Designing a minibinder against enoyl-CoA hydratase

The binder covers a largely helical surface of enoyl-CoA hydratase, where nonpolar side chains lie among charged and polar ones.

Target sequence: MTPDLVLVRKDGPVTTISLNRPEVRNAVDRPTAEALADAFRAFDADADASVAVLHGEGGTFCAGADLKAIGSETGNRVAPDGDAPMGISRMRLSKPVIAAIEGHAVAGGLELALWADLRVADQDAILGVFCRRWGVPLIDGGTVRLPRLIGEGRAMDLVLTGRPVDADEALSMGLINRKVEAGSAIAAAQELAREIAAFPQVCMRQDRLSLLEQAGLTEDHALMNEFRRGTISLANGTLEGAARFAAGAGRHGEFG

Starting minibinder: MSRRERRLREEFEEMVRHGGPLTDEEVERLRADMRRNGAPRNLAEAVELLRRNGLLPESARVPR

Folding the sequences together gives this model.
Amino acid sequence: MTPDLVLVRKDGPVTTISLNRPEVRNAVDRPTAEALADAFRAFDADADASVAVLHGEGGTFCAGADLKAIGSETGNRVAPDGDAPMGISRMRLSKPVIAAIEGHAVAGGLELALWADLRVADQDAILGVFCRRWGVPLIDGGTVRLPRLIGEGRAMDLVLTGRPVDADEALSMGLINRKVEAGSAIAAAQELAREIAAFPQVCMRQDRLSLLEQAGLTEDHALMNEFRRGTISLANGTLEGAARFAAGAGRHGEFG
Amino acid sequence: MSRRERRLREEFEEMVRHGGPLTDEEVERLRADMRRNGAPRNLAEAVELLRRNGLLPESARVPR
């Protein structure tokens, strides 16, 4: 029996979605990219799910696109619209994702980590544009998202040199949000996911979308968009509070 | 889950999923509306501004 290419674990409001090709360091071919995209679309549609954790089984986050599949029927999809070559990098979900990084997150694997909203990495993690030597492009958002996180100067260095970045440097430059003991990234990401899931969800999700959307807007239009999303959040406060009261949560002075 | 709780949860989910970013046309429409009708002074008026411009989910109701 062939193992599933992507594993999904649900634990209350937290969904852990793991690449499961550890024998090839979680390289992503077309079937894997399709399974990954399907898993995240299902997560986004799941009313019981609040936060996802993106993970790679077997000690490597993701080595990037499966270069051995290029030119075969399992070669990644390359098109200007629809799903990206790695599956998910063009999606904008309504709910947050935390990357739990063990080992290497490189090339397209770095791009999957950049697509997540937050990155929690083991202290021995390595990130980089390792495909620089082989002429494989960043085509899953790396040249778009990397400079947003670390600034253009540092992004250009990583893009041009393909040099490895360790977890200490990644933390100091803003490439990752948390550095944890080796082997702890998935548990730490799941804990952070539970903390986020405990907040009023509409407000958190509206603020997240406003933050993501501003990049394509002038400041003036971004502020109007923020006003619209914030008004939804303010209006929701009554509905969410009413829902928690009806479920008994507010009667004991508990929120969220 | 009671019918009331499910209904509230469904309204919550709709509010979370509503729309992408405002387009340039939508921003300008809101501005024109505010020039004609004045800027909102409170939450109820902000909700009404968005609703009459089709920019708020149907489930988002705030008493005046």

All structures and outcomes here come from computer prediction, with nothing measured in an assay. Each step mutates the parent sequence, meaning the best design so far. Mutations always refer to the binder.

1. Is V16F a help, a hindrance or neither for binding? A predicted hindrance. In the binder's first helix, V16 rests against target V202 and R205. With phenylalanine, no reliable complex emerges, perhaps because the ring is too bulky for that space.

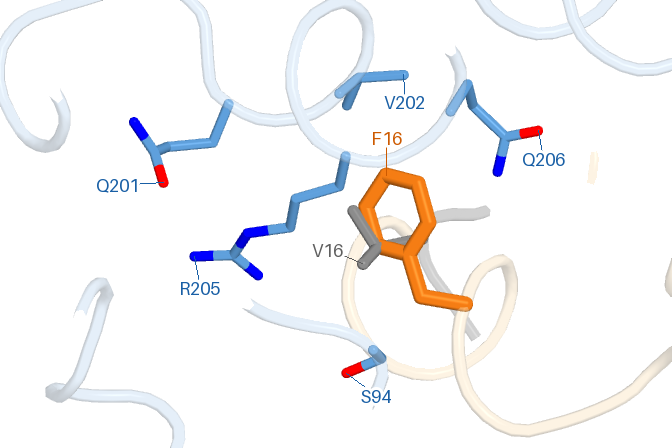
V16F near target V202 and R205, with the old side chain gray, the new one orange and target residues blue. Each close-up shows one of several predicted models, with close polar atoms joined by dashes; the description keeps to bonds found in a majority of the models.

2. Where does the F12K, P21W, L56W variant stand relative to the parent sequence? Behind it in predicted binding. In the parent, first-helix F12 lies against target Q201, V202, N236 and E240, while loop residues P21 and L56 meet target E213 and I232, respectively. The variant's placement is uncertain, and the added charge and bulk cannot be judged separately.

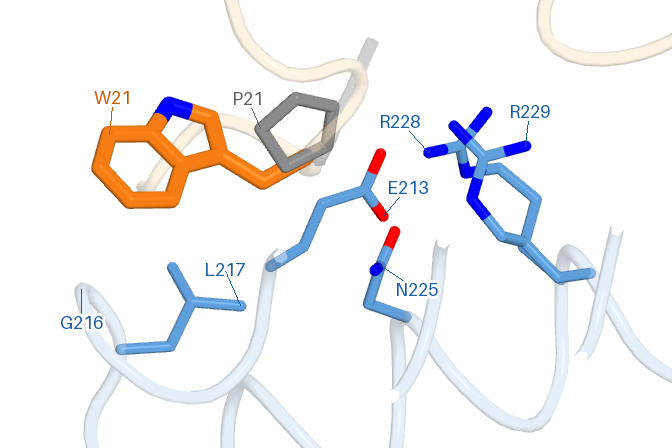
P21W near target E213, L217, N225, R228 and R229.

3. Does the R17N variant hold onto the target as well as before? Yes, and it is predicted to hold better. First-helix R17 only grazes target D44, A45 and S94, and asparagine just brushes S94. A shorter, neutral side chain may be easier to accommodate, though these faint contacts do not explain the gain. R17N is carried forward.

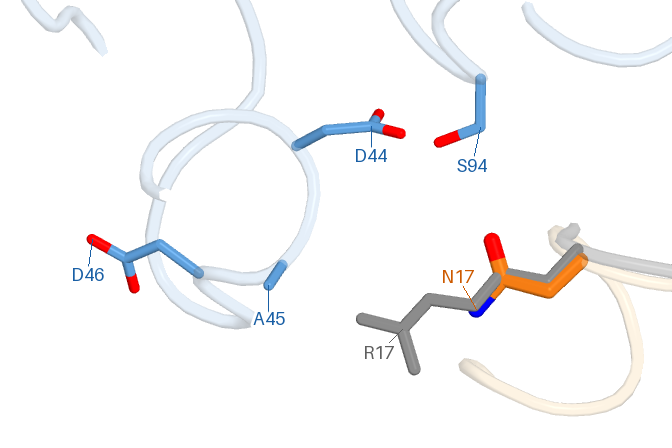
R17N near target D44, A45, D46 and S94.

4. Does E13I improve binding? No, predicted binding declines. Glutamate and isoleucine at this first-helix position both touch target A47. Elsewhere, binder P63 gains target T238 while binder L50 loses target F227. The local contact offers no clear reason for the decline.

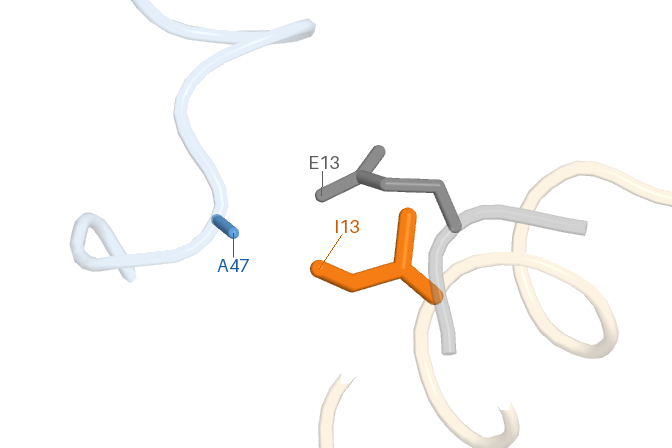
E13I beside target A47.

5. What does D24A do to target engagement? It probably strengthens it. In the second helix, D24 touches and hydrogen-bonds to target H221, which alanine hardly reaches. However, binder L22 gains a backbone hydrogen bond to H221, while binder R9 loses contact with target A47. Removing the aspartate may let the histidine pair with the neighbouring loop. D24A joins the parent sequence.

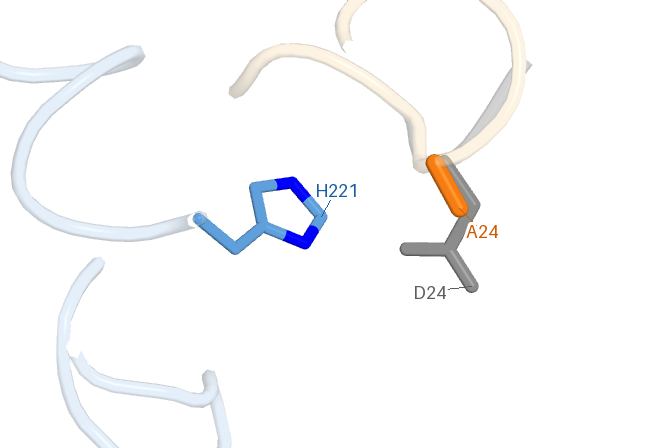
D24A beside target H221.

6. What is the verdict on R9L, L22F and R31F together? A major hindrance to predicted binding. In the parent, first-helix R9 forms a salt bridge with target D48, and second-helix R31 leans on target M224. Loop residue L22 nestles against target M224, N225 and R228, with backbone hydrogen bonds to H221 and N225. The variant finds no dependable placement. Lost charge or crowding could each be responsible.

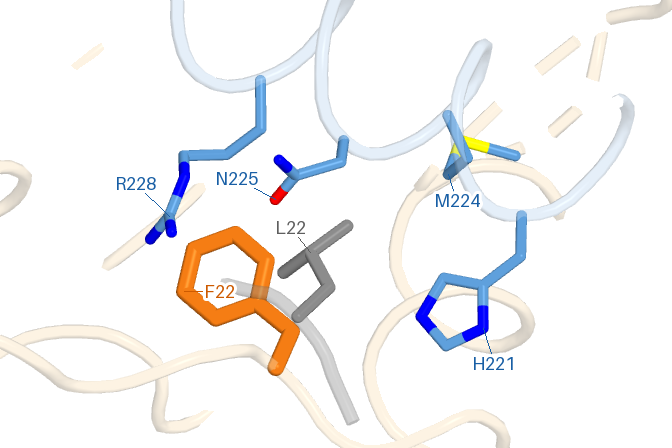
L22F, with the variant laid onto the earlier pose, near target H221, M224, N225 and R228.

7. Where does L43F stand against the parent sequence? Far behind in predicted binding. L43, in the third helix, makes a nonpolar contact with target L234. Phenylalanine is also nonpolar, yet yields no trustworthy complex, suggesting that size and shape matter here.

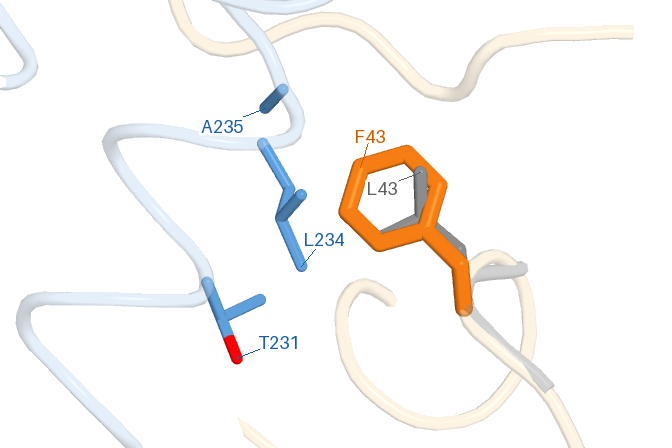
L43F near target T231, L234 and A235.

8. Does the F12K, L22M, A24L variant hold on as well as before? No, its predicted hold is weaker. K12 keeps target V202 and forms a salt bridge with E240, but gives up the ring's contacts with Q201 and R205. M22 preserves leucine's contacts, and L24, like alanine, only skims target H221. Binder L55 gains target R228, while binder A46 loses target F227 and binder R61 loses a backbone hydrogen bond with target A235. No single mutation can be blamed.

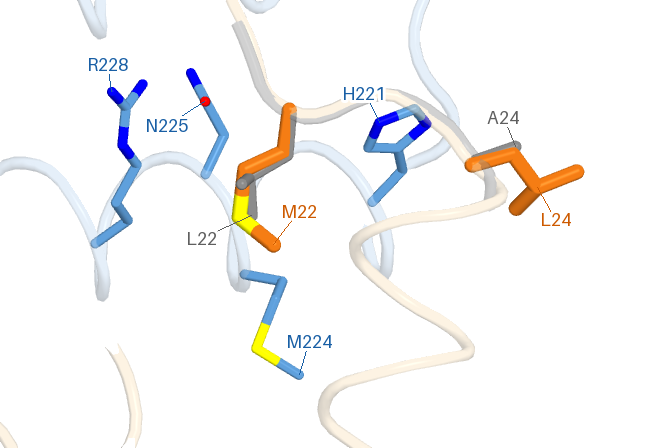
L22M and A24L near target H221, M224, N225 and R228.

9. Is binding improved by A39P? No, it is predicted to decline. Neither residue at this loop position stays in contact with the target. Binder V62 gains target A235, but binder R9 loses its salt bridge to target D48, and binder F12 leaves target Q201 and R205. Proline restricts the backbone, so the effect may be indirect.

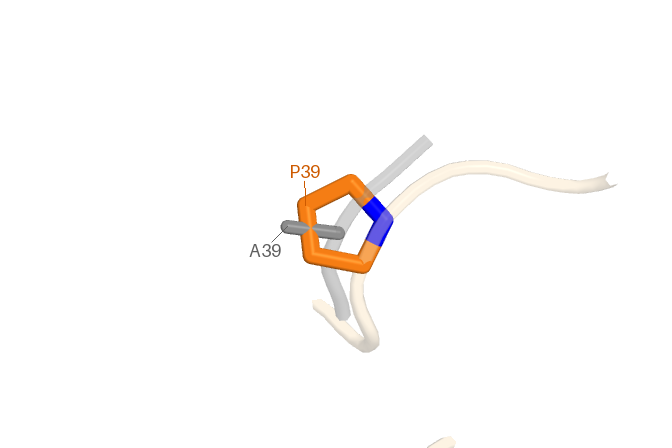
A39P, with no target residue close enough to draw.

10. What follows for engagement from L8E, A39P and L56A together? Probably much stronger engagement. First-helix position 8 and loop position 39 have no lasting target contact before or after, and L56A gives up a contact with target I232. The binder shifts: its F12 and V16 now lie against I232, and V16 makes a backbone hydrogen bond to target R229. Binder R9 loses target D48, and F12 loses target Q201 and R205. Trimming L56 may make room for the first helix, but no variant isolates this. All three mutations are carried forward, including A39P, which is unfavourable alone.

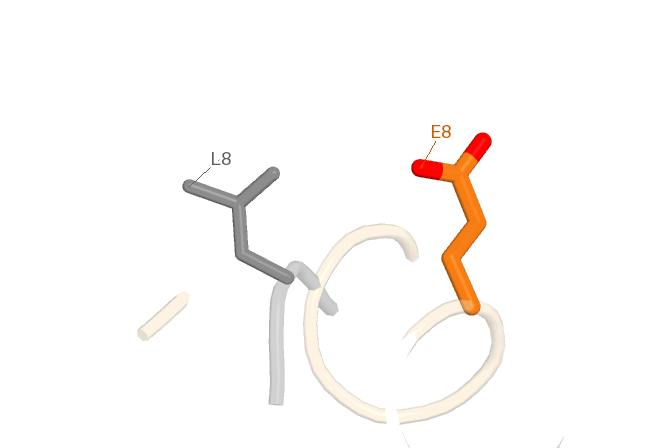
L8E, with the old binder laid onto the new pose and no target residue close enough to draw.

11. Do V16D, L22Y and V27N help or hinder? They greatly hinder predicted binding. In the parent, V16 covers target I232, L22 sits against target M224, N225 and R228, and second-helix V27 meets target H221 and M224. The variant cannot be placed with confidence. Burying more polar groups at these sites is plausibly costly, though each mutation's share is unknown.

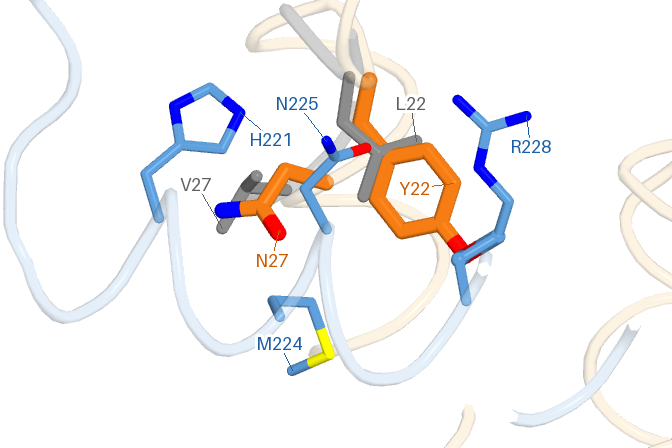
L22Y and V27N near target H221, M224, N225 and R228.

12. Where does P21L leave the design? Far behind the parent sequence in predicted binding. P21 touches target E213 and lies between binder G20 and L22, whose backbones both hydrogen-bond to the target. Leucine gives no reliable arrangement. Proline's compact, rigid ring may shape this loop, a reading also consistent with step 2.

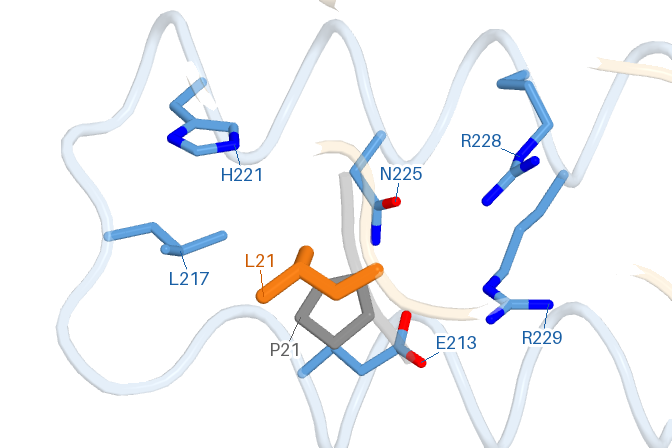
P21L near target E213, L217, H221, N225, R228 and R229.

13. Does L43K hold on as well as its parent? No, it is predicted to hold far less well. Lysine leaves target L234 for T238, G253 and F255, and the binder moves. Binder F12, G19 and M34 gain contacts, but binder A46, L50 and P57 lose target F227, R228 and I232, respectively. Together with L43F, this suggests the site suits a medium-sized aliphatic side chain.

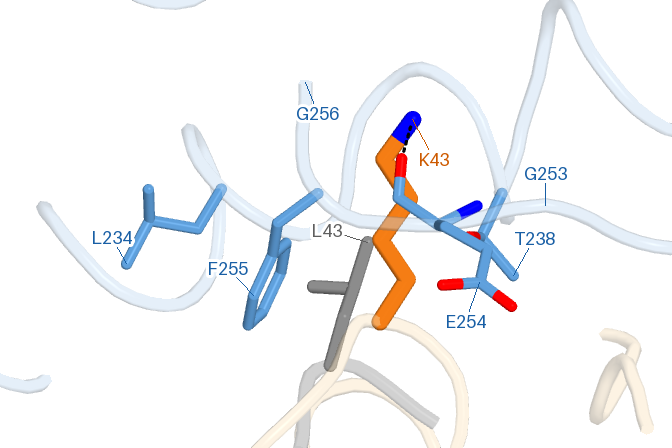
L43K, with the old binder laid onto the new pose, near target L234, T238, G253 and F255.

14. Do G20S, L22F and A56T improve binding? No, predicted binding falls sharply, and the modelled complex becomes uncertain. In the parent, G20 makes backbone hydrogen bonds to target R228 and R229, L22 lies against target M224, N225 and R228, and A56 has no persistent contact. Serine may disfavour a bend that glycine allows, or the ring may crowd its neighbours, but the effects are not separated.

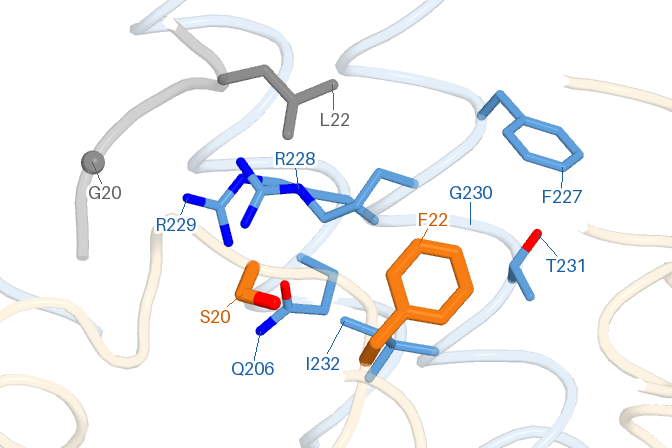
L22F and G20S, with the variant laid onto the earlier pose, near target F227, R228, R229 and I232.

15. How do L22M, P40H and P63K affect engagement? They probably weaken it greatly. Among these loop positions, M22 keeps leucine's contacts, H40 loses proline's faint touch on target F227, and K63 still meets target L239. Further away, binder R9 and F12 regain the contacts lost in step 10, while binder F12 and V16 leave target I232 and V16 loses its bond to target R229. That reversal may explain the decline, though its trigger is unclear.

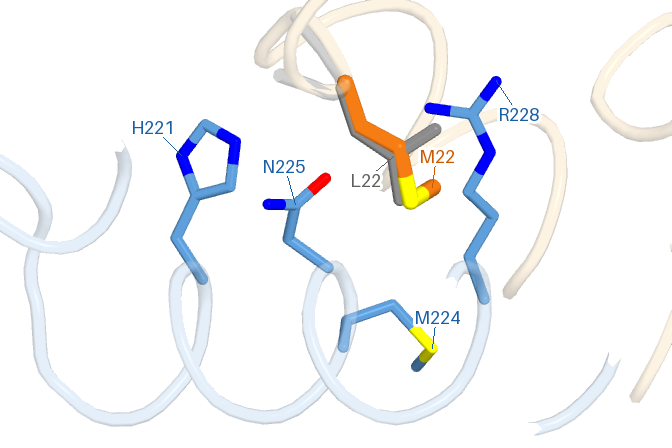
L22M near target H221, M224, N225 and R228.

The best design is that of step 10, carrying L8E, R17N, D24A, A39P and L56A. Its modelled interface is confident, and its predicted binding is far better than at the start.

Final sequence: MSRRERREREEFEEMVNHGGPLTAEEVERLRADMRRNGPPRNLAEAVELLRRNGLAPESARVPR

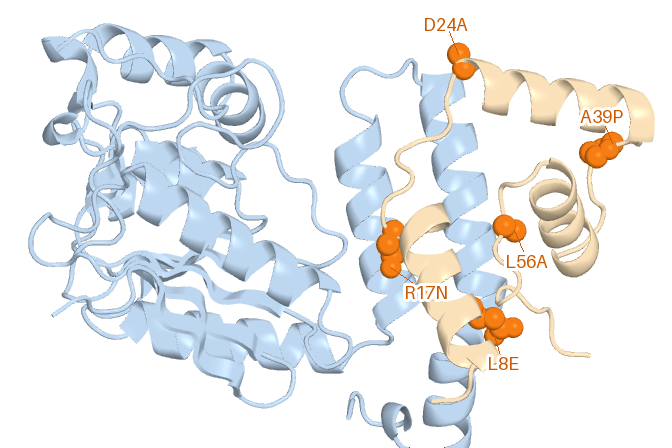
The final complex, with the target pale blue, the binder pale orange and side chains that differ from the start as orange spheres.

What does this target want from a binder? The predictions favour a loop of G20, P21 and L22 whose backbone hydrogen-bonds to target H221, N225, R228 and R229. Nonpolar binder side chains surround it: F12, V16 and P57 on target I232, V27 and L30 on M224, L43 on L234, A46 on F227, and L50 on R228 and T231. In the final model, binder N17, H18 and R31 add polar links to target Q206, D44 and D220, respectively, and alanine serves at binder positions 24 and 56.

The predictions argue against phenylalanine at binder position 16, isoleucine at 13, leucine at 21, and phenylalanine or lysine at 43. Aromatic residues at 22 also look risky, although they appear only alongside other mutations. Above all, the models favour keeping the compact loop and a snug aliphatic fit against the target's helical surface.